A nanobody against an EthD domain-containing protein from Talaromyces marneffei

The nanobody covers a largely helical surface of this EthD domain-containing protein, together with the neighbouring strands and loops. Lysines and arginines dot the patch, mixed with some acidic residues and a few hydrophobic ones. The binder meets it mainly through CDR3, with further contacts from CDR1, CDR2 and the framework. All structures and binding changes described here are computational predictions, not experimental observations.

Target sequence: MAKGILYILVSPGQEVSTEQVHTWFTTTKSSIPGLLATSTYSAIDDQKPEHLAVERVFRTLALQPGPDLPAQDYNDWYEQEHIPLLSEVPGWLKSTRWVLKQATSSKHSNELGGKGLSNFLSVHEWESMASFKTEEFKRATNTPWRDRIIPKLDKSLEERRNFGKGRRI

Starting nanobody: EVQLVESGGGVVQPGGSLRLSCVASRINIEDVDMAWYRQTPGNQRDWLATIEEDGSIDYADSVKGRFTVSRDNAKNTVYLQMNSLRPEDTALYYCRDEDNAYWGQGTLVTVSS

Residues are numbered sequentially along each chain, not by an antibody scheme. Each mutant is made from the best design so far and compared with it.

1. Asp31 to Ser and Asp33 to Phe in CDR1, with Tyr102 to Thr in CDR3, give a mutant that scores far below the starting design. In the starting complex, the binder's Asp31 only grazes the target's Lys48 and Lys133, Asp33 forms a salt bridge with Lys133, and Tyr102 lies against the target's Arg160. The mutant cannot be placed reliably on the target. Removing a charge partner and shrinking a packing residue could both hurt, but their effects cannot be separated here.

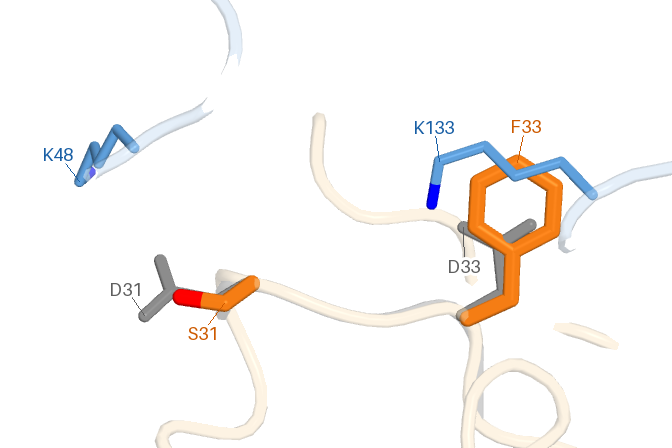
Asp33 to Phe and Asp31 to Ser, laid onto the earlier design's pose near Lys48 and Lys133, with old side chains in gray, new ones in orange and target residues in blue. Dashes in these pictures mark polar contacts in a single prediction; the description keeps to bonds found in a majority of the models.

2. With Ala101 to Asp in CDR3, predicted affinity falls sharply. The alanine rests against the target's Thr141 and makes a backbone hydrogen bond to Arg146, while the mutant has no dependable binding mode. A carboxylate might seem a good match for a nearby arginine, but the site probably has little room, and a charge pressed into it would have to shed its water.

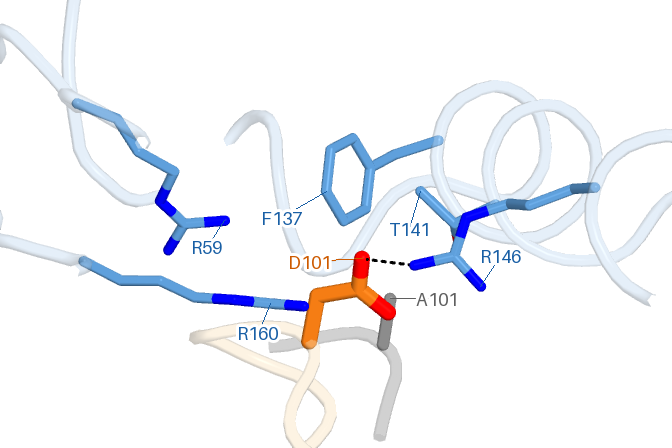
Ala101 to Asp, with the target's Arg59, Phe137, Thr141, Arg146 and Arg160.

3. Changing Asp99 to Ile in CDR3 makes predicted binding much stronger. The aspartate lies against the target's Lys133 and forms a salt bridge with it. Isoleucine gives that up and packs against the target's Phe132, keeping the backbone hydrogen bond to Arg59. The binder's framework Gln44 also gains a hydrogen bond to the backbone of Asn142. Covering an aromatic ring is apparently worth more than this ion pair, perhaps because other binder carboxylates still serve Lys133. Ile99 is carried forward.

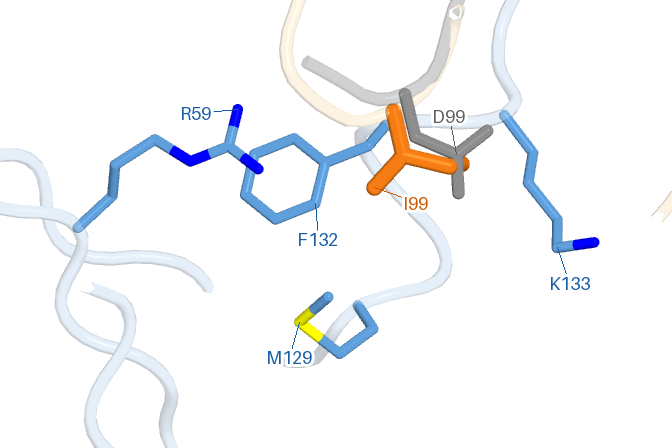
Asp99 to Ile, with the target's Arg59, Met129, Phe132 and Lys133.

4. Asn100 to Asp, in CDR3, ranks lower than the best design so far. The asparagine's hydrogen bond with the target's Arg59 becomes a salt bridge, and the backbone hydrogen bond to Arg160 survives. On paper that looks like a gain, so the contacts do not explain the result. One possibility is that desolvating the charge costs more than the ion pair returns.

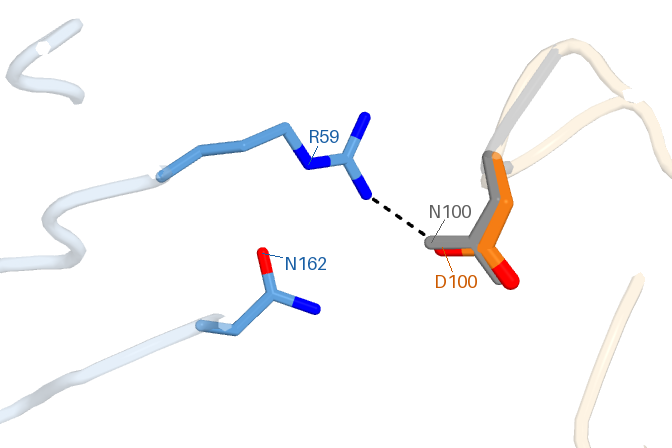
Asn100 to Asp, with the target's Arg59 and Asn162.

5. Asp33 to Asn in CDR1, Glu52 to Asn in CDR2 and Asn100 to Pro in CDR3 together bring a steep fall in predicted affinity. In the best design so far, both acids form salt bridges with the target's Lys133, and Asn100 hydrogen-bonds to Arg59 and, through its backbone, to Arg160. No trustworthy complex emerges for the mutant. The amides remove charge beside the lysine, and proline has neither a polar side chain nor a backbone NH, so there are several plausible causes.

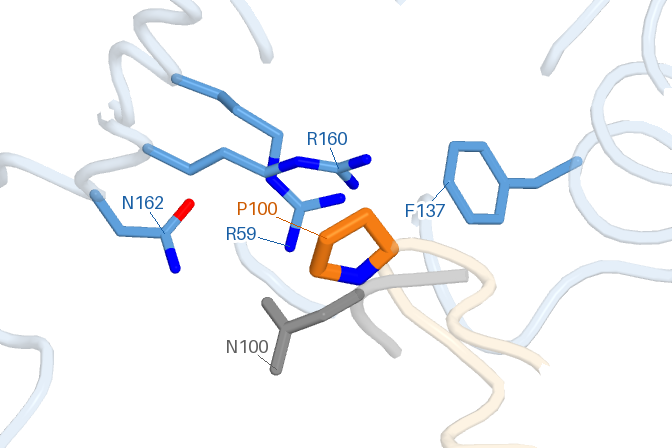
Asn100 to Pro, laid onto the earlier design's pose, with the target's Arg59, Phe137, Arg160 and Asn162.

6. The mutant with Glu52 to Trp in CDR2 and Tyr102 to Leu in CDR3 ranks far lower. A bulky indole replaces a partner of the target's Lys133, and a shorter aliphatic side chain replaces the ring that lies on Arg160. The position of this mutant on the target is too uncertain to read new contacts from, and either substitution could be responsible.

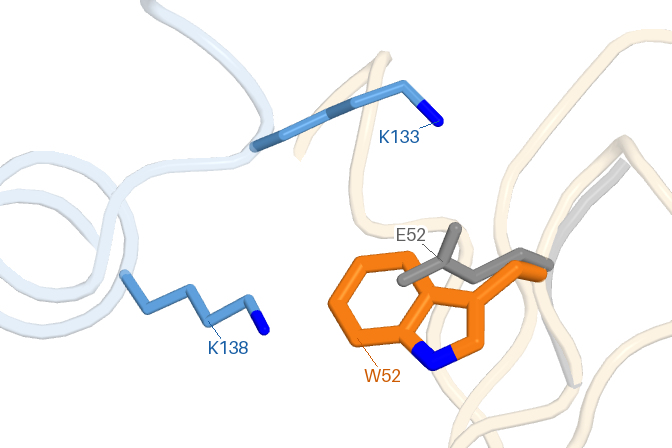
Glu52 to Trp, laid onto the earlier design's pose, with the target's Lys133 and Lys138.

7. Predicted binding is much weaker with Asp33 to Pro in CDR1 plus Ile99 to Leu and Tyr102 to Pro in CDR3. The original residues engage the target's Lys133, Phe132 and Arg160, respectively, and the mutant settles into no convincing arrangement. Besides removing useful side chains, the prolines may distort the binder's loops, though this combination cannot show that.

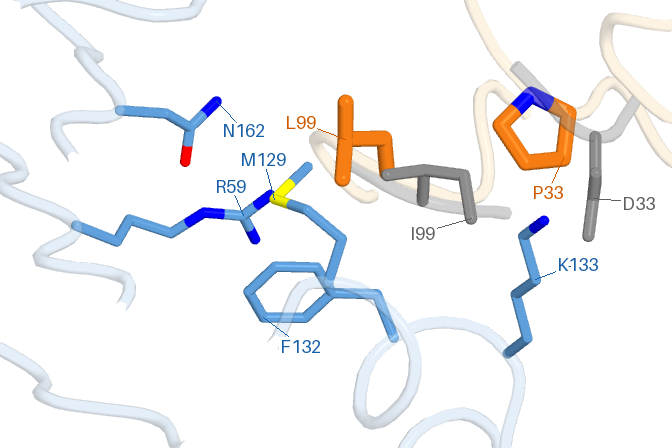
Ile99 to Leu and Asp33 to Pro, with the target's Arg59, Met129, Phe132, Lys133 and Asn162.

8. Tyr102 to Gly, alone in CDR3, scores below the best design so far. The tyrosine's packing on the target's Arg160 disappears, and glycine makes no lasting contact in its place. Elsewhere, the binder's Arg96 comes to rest against Thr141, while Gln44 loses its hydrogen bond to the Asn142 backbone. A side chain that can lie along Arg160 seems to be useful, although the added flexibility of glycine may also count against it.

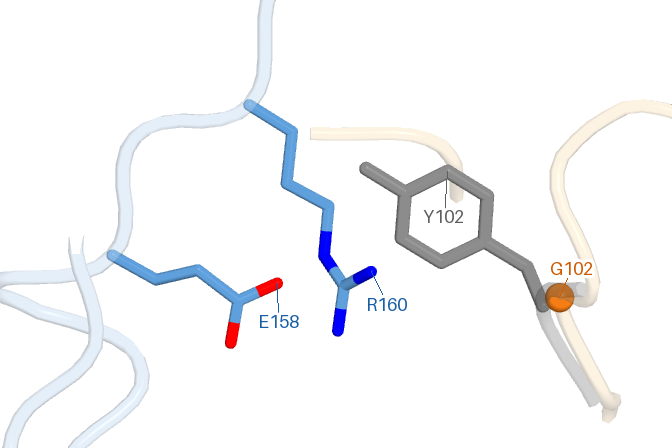
Tyr102 to Gly, with the target's Glu158 and Arg160.

9. When Ile99 to Leu is made by itself in CDR3, predicted affinity falls. Leucine keeps the backbone hydrogen bond to the target's Arg59 and the contact with Phe132, and even reaches Met129. The extra contact brings no net benefit, so isoleucine's shape may simply fit better. This loss is milder than that of mutant 7, which suggests that one or both prolines added to the damage there.

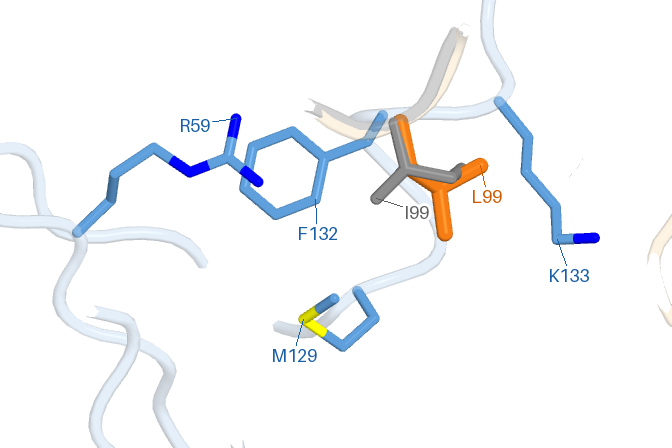
Ile99 to Leu, with the target's Arg59, Met129, Phe132 and Lys133.

10. Ile99 to Phe, at the same CDR3 position, ranks lower. Like leucine, the ring touches the target's Met129 as well as Phe132 and preserves the backbone bond to Arg59. The binder's Tyr102 gains a hydrogen bond to Glu158, but Gln44 loses its bond to the Asn142 backbone. A larger hydrophobe is not enough here, and it may nudge the rest of the interface out of place.

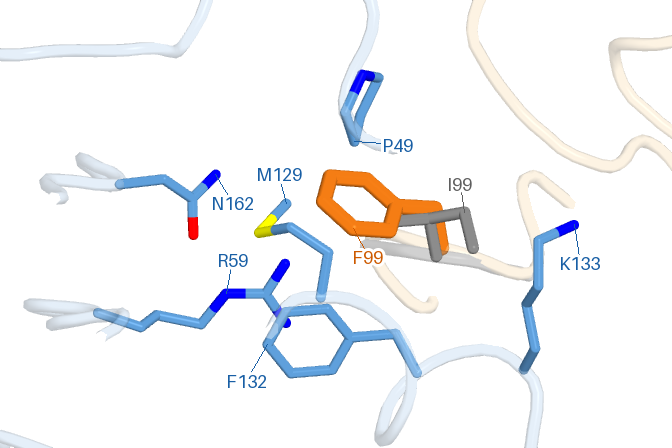
Ile99 to Phe, with the target's Pro49, Arg59, Met129, Phe132, Lys133 and Asn162.

11. Combining Asp33 to Gln in CDR1 with Ile99 to Val and Tyr102 to Asp in CDR3 gives weaker predicted binding. Gln33 still touches the target's Lys133 but cannot form the salt bridge. Val99 keeps the contacts with Arg59 and Phe132, and Asp102 trades packing on Arg160 for a salt bridge with it. The binder's Arg96 also packs against Thr141. The new ion pair apparently does not cover the losses, but no one substitution can be blamed.

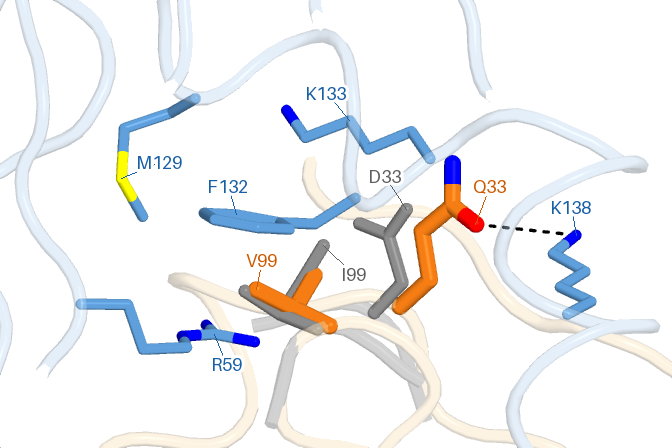
Ile99 to Val and Asp33 to Gln, with the target's Arg59, Met129, Phe132, Lys133 and Lys138.

12. With Ser56 to Lys in CDR2 and Glu98 to Asp in CDR3, predicted affinity rises. Neither serine nor lysine at position 56 holds a contact with the target. Asp98, like the glutamate it replaces, lies against the target's Lys138 and forms a salt bridge with it. Meanwhile the binder's Arg96 is no longer close to the like-charged Arg146. The shorter acid may seat the loop more comfortably, but the contacts change little and neither substitution is tested alone. Both are carried forward.

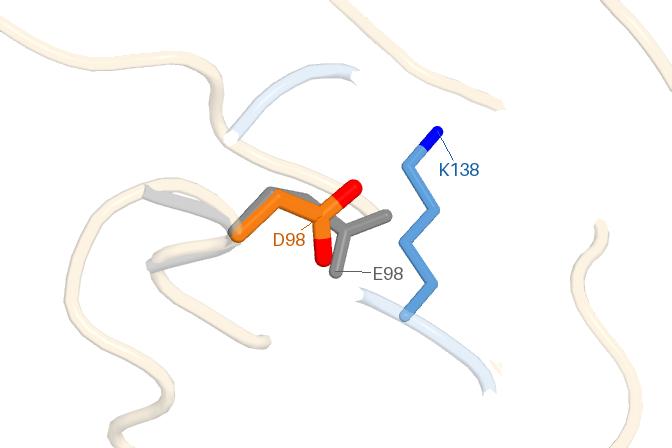
Glu98 to Asp, with the target's Lys138.

13. Ala101 to Leu, in CDR3, scores far below the best design so far. Leucine packs against the target's Phe137 and Thr141, as alanine does in that design, but the backbone hydrogen bond to Arg146 is lost. The binder's Asp98 also lets go of Lys138. Its Glu30 gains a salt bridge with Lys48, while Glu53 and Arg96 come near the like charges of the target's Glu50 and Arg146. The larger side chain probably wedges CDR3 out of position. Taken with the aspartate in mutant 2, this points to a site sized for a methyl group.

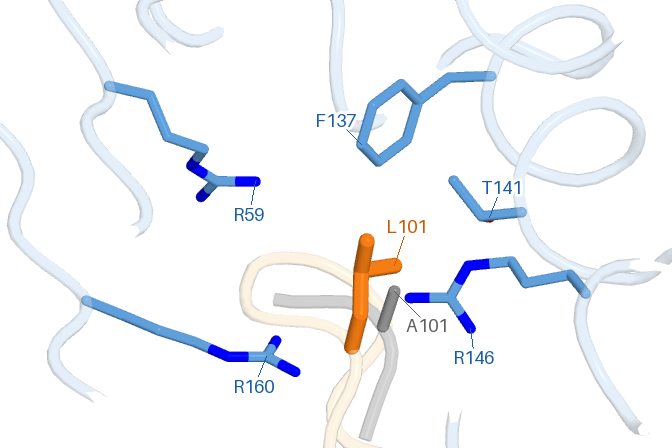
Ala101 to Leu, with the target's Arg59, Phe137, Thr141, Arg146 and Arg160.

14. Substituting Arg96 to Tyr in CDR3 makes predicted binding much weaker. The arginine hydrogen-bonds to both the side chain and the backbone of the target's Thr141, and with tyrosine there the complex cannot be modelled with any assurance. A rigid phenol presumably cannot reproduce the reach and hydrogen bonding of the guanidinium group.

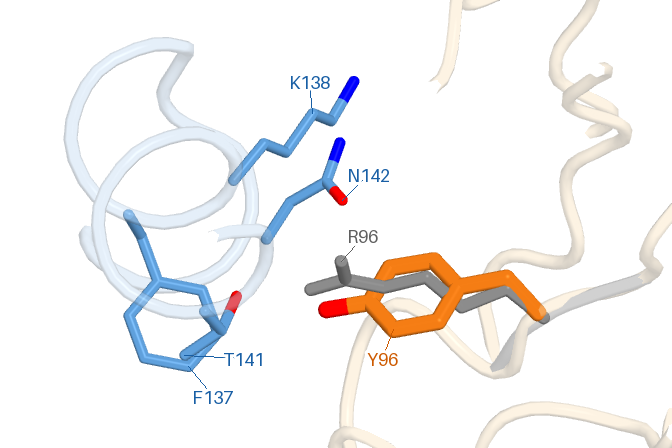
Arg96 to Tyr, laid onto the earlier design's pose, with the target's Phe137, Lys138, Thr141 and Asn142.

15. Asp31 to Thr in CDR1, Asp54 to Ser in CDR2 and Tyr102 to Arg in CDR3 give a mutant that ranks higher. Asp31 has no persistent contact in the best design so far, whereas threonine packs against the target's loop at Asp46, Gln47 and Lys48. Position 54 has no stable contact either way. Arg102 keeps the packing on the target's Arg160, despite their shared charge, and adds a salt bridge with Glu158. The binder's Glu30 pairs with Lys48, although Glu53 and Arg96 now sit near the like-charged Glu50 and Arg146. A neutral residue may approach the acidic loop more easily, and arginine offers both length and a partner for Glu158, but the credit cannot be divided. All three substitutions are carried forward.

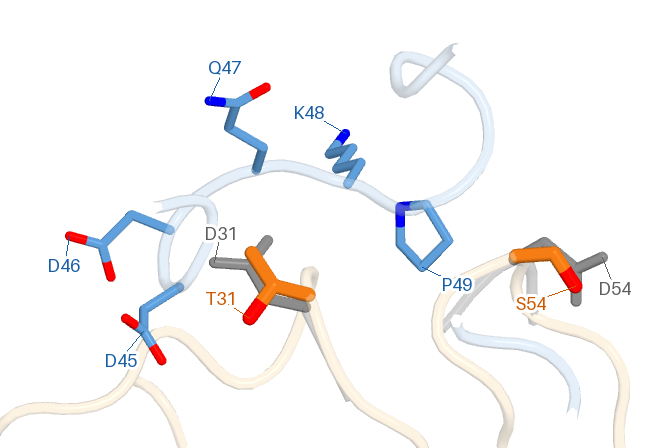
Asp31 to Thr and Asp54 to Ser, with the target's Asp45, Asp46, Gln47, Lys48 and Pro49.

16. With Thr31 to Tyr in CDR1, and Asp98 to Glu and Ile99 to Asp in CDR3, predicted affinity falls a long way. Tyr31 keeps the threonine's loop contacts and extends to the target's Pro49. Glu98 touches Lys138 without the salt bridge, and Asp99 leaves Phe132 to pair with Lys133. The binder also loses the Glu30 salt bridge with Lys48 and the hydrogen bonds from Gln44 and Arg45 to Asn142. Reversing the substitution that helped so much in mutant 3 is a likely cause, though the other two may contribute.

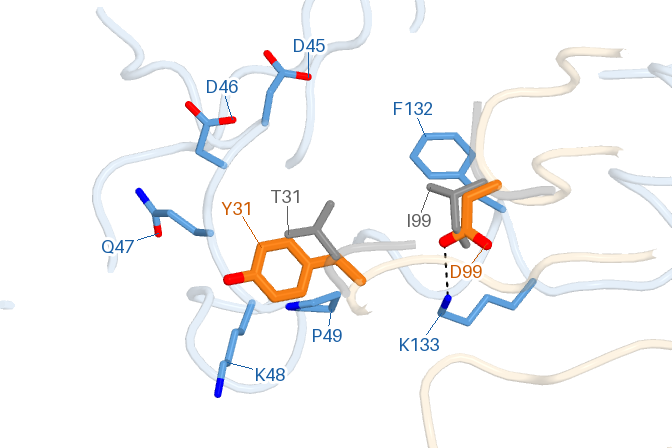
Thr31 to Tyr and Ile99 to Asp, with the target's Asp45, Asp46, Gln47, Lys48, Pro49, Phe132 and Lys133.

The best design overall is mutant 15, which scores far above the starting nanobody and has a confidently predicted interface. It differs from the start by Asp31 to Thr, Asp54 to Ser, Ser56 to Lys, Glu98 to Asp, Asp99 to Ile and Tyr102 to Arg.

Final nanobody: EVQLVESGGGVVQPGGSLRLSCVASRINIETVDMAWYRQTPGNQRDWLATIEESGKIDYADSVKGRFTVSRDNAKNTVYLQMNSLRPEDTALYYCRDDINARWGQGTLVTVSS

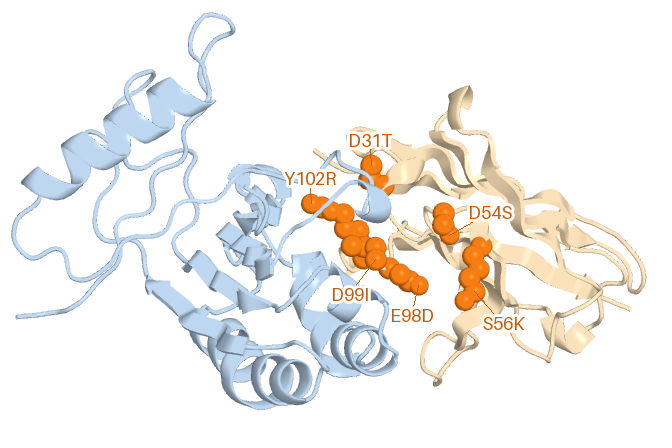
The whole final complex, with the target in pale blue, the binder in pale orange and the side chains that differ from the start as orange spheres.

Against this target, the predictions favor a closely fitted CDR3. They prefer isoleucine at binder position 99, against the target's Phe132, over an acid, leucine or phenylalanine. They also favor keeping Arg96 to hydrogen-bond with Thr141, a neutral Asn100 facing Arg59 and Asn162, and a small Ala101 against Phe137 and Thr141. Position 102 seems to need a side chain long enough to lie along Arg160, and arginine there also reaches Glu158.

Around that core, the favored design places Asp33, Glu52 and Glu53 by the target's Lys133, Asp98 by Lys138, and Glu30 and Thr31 at the loop bearing Lys48. The evidence for these residues comes from combined substitutions or from contacts alone. The untested framework residues Gln44, Arg45 and Trp103 cover the target's Asn142, Pro144 and Asp147.

The predictions argue against enlarging position 101, replacing Arg96 with tyrosine or stripping the side chain from position 102. More tentatively, they disfavor prolines at the contact positions and the removal of Asp33 or Glu52. Although the surface is rich in basic residues, an extra salt bridge is no guarantee of stronger predicted binding: at positions 99 and 100, an uncharged side chain outscores the acid that forms one.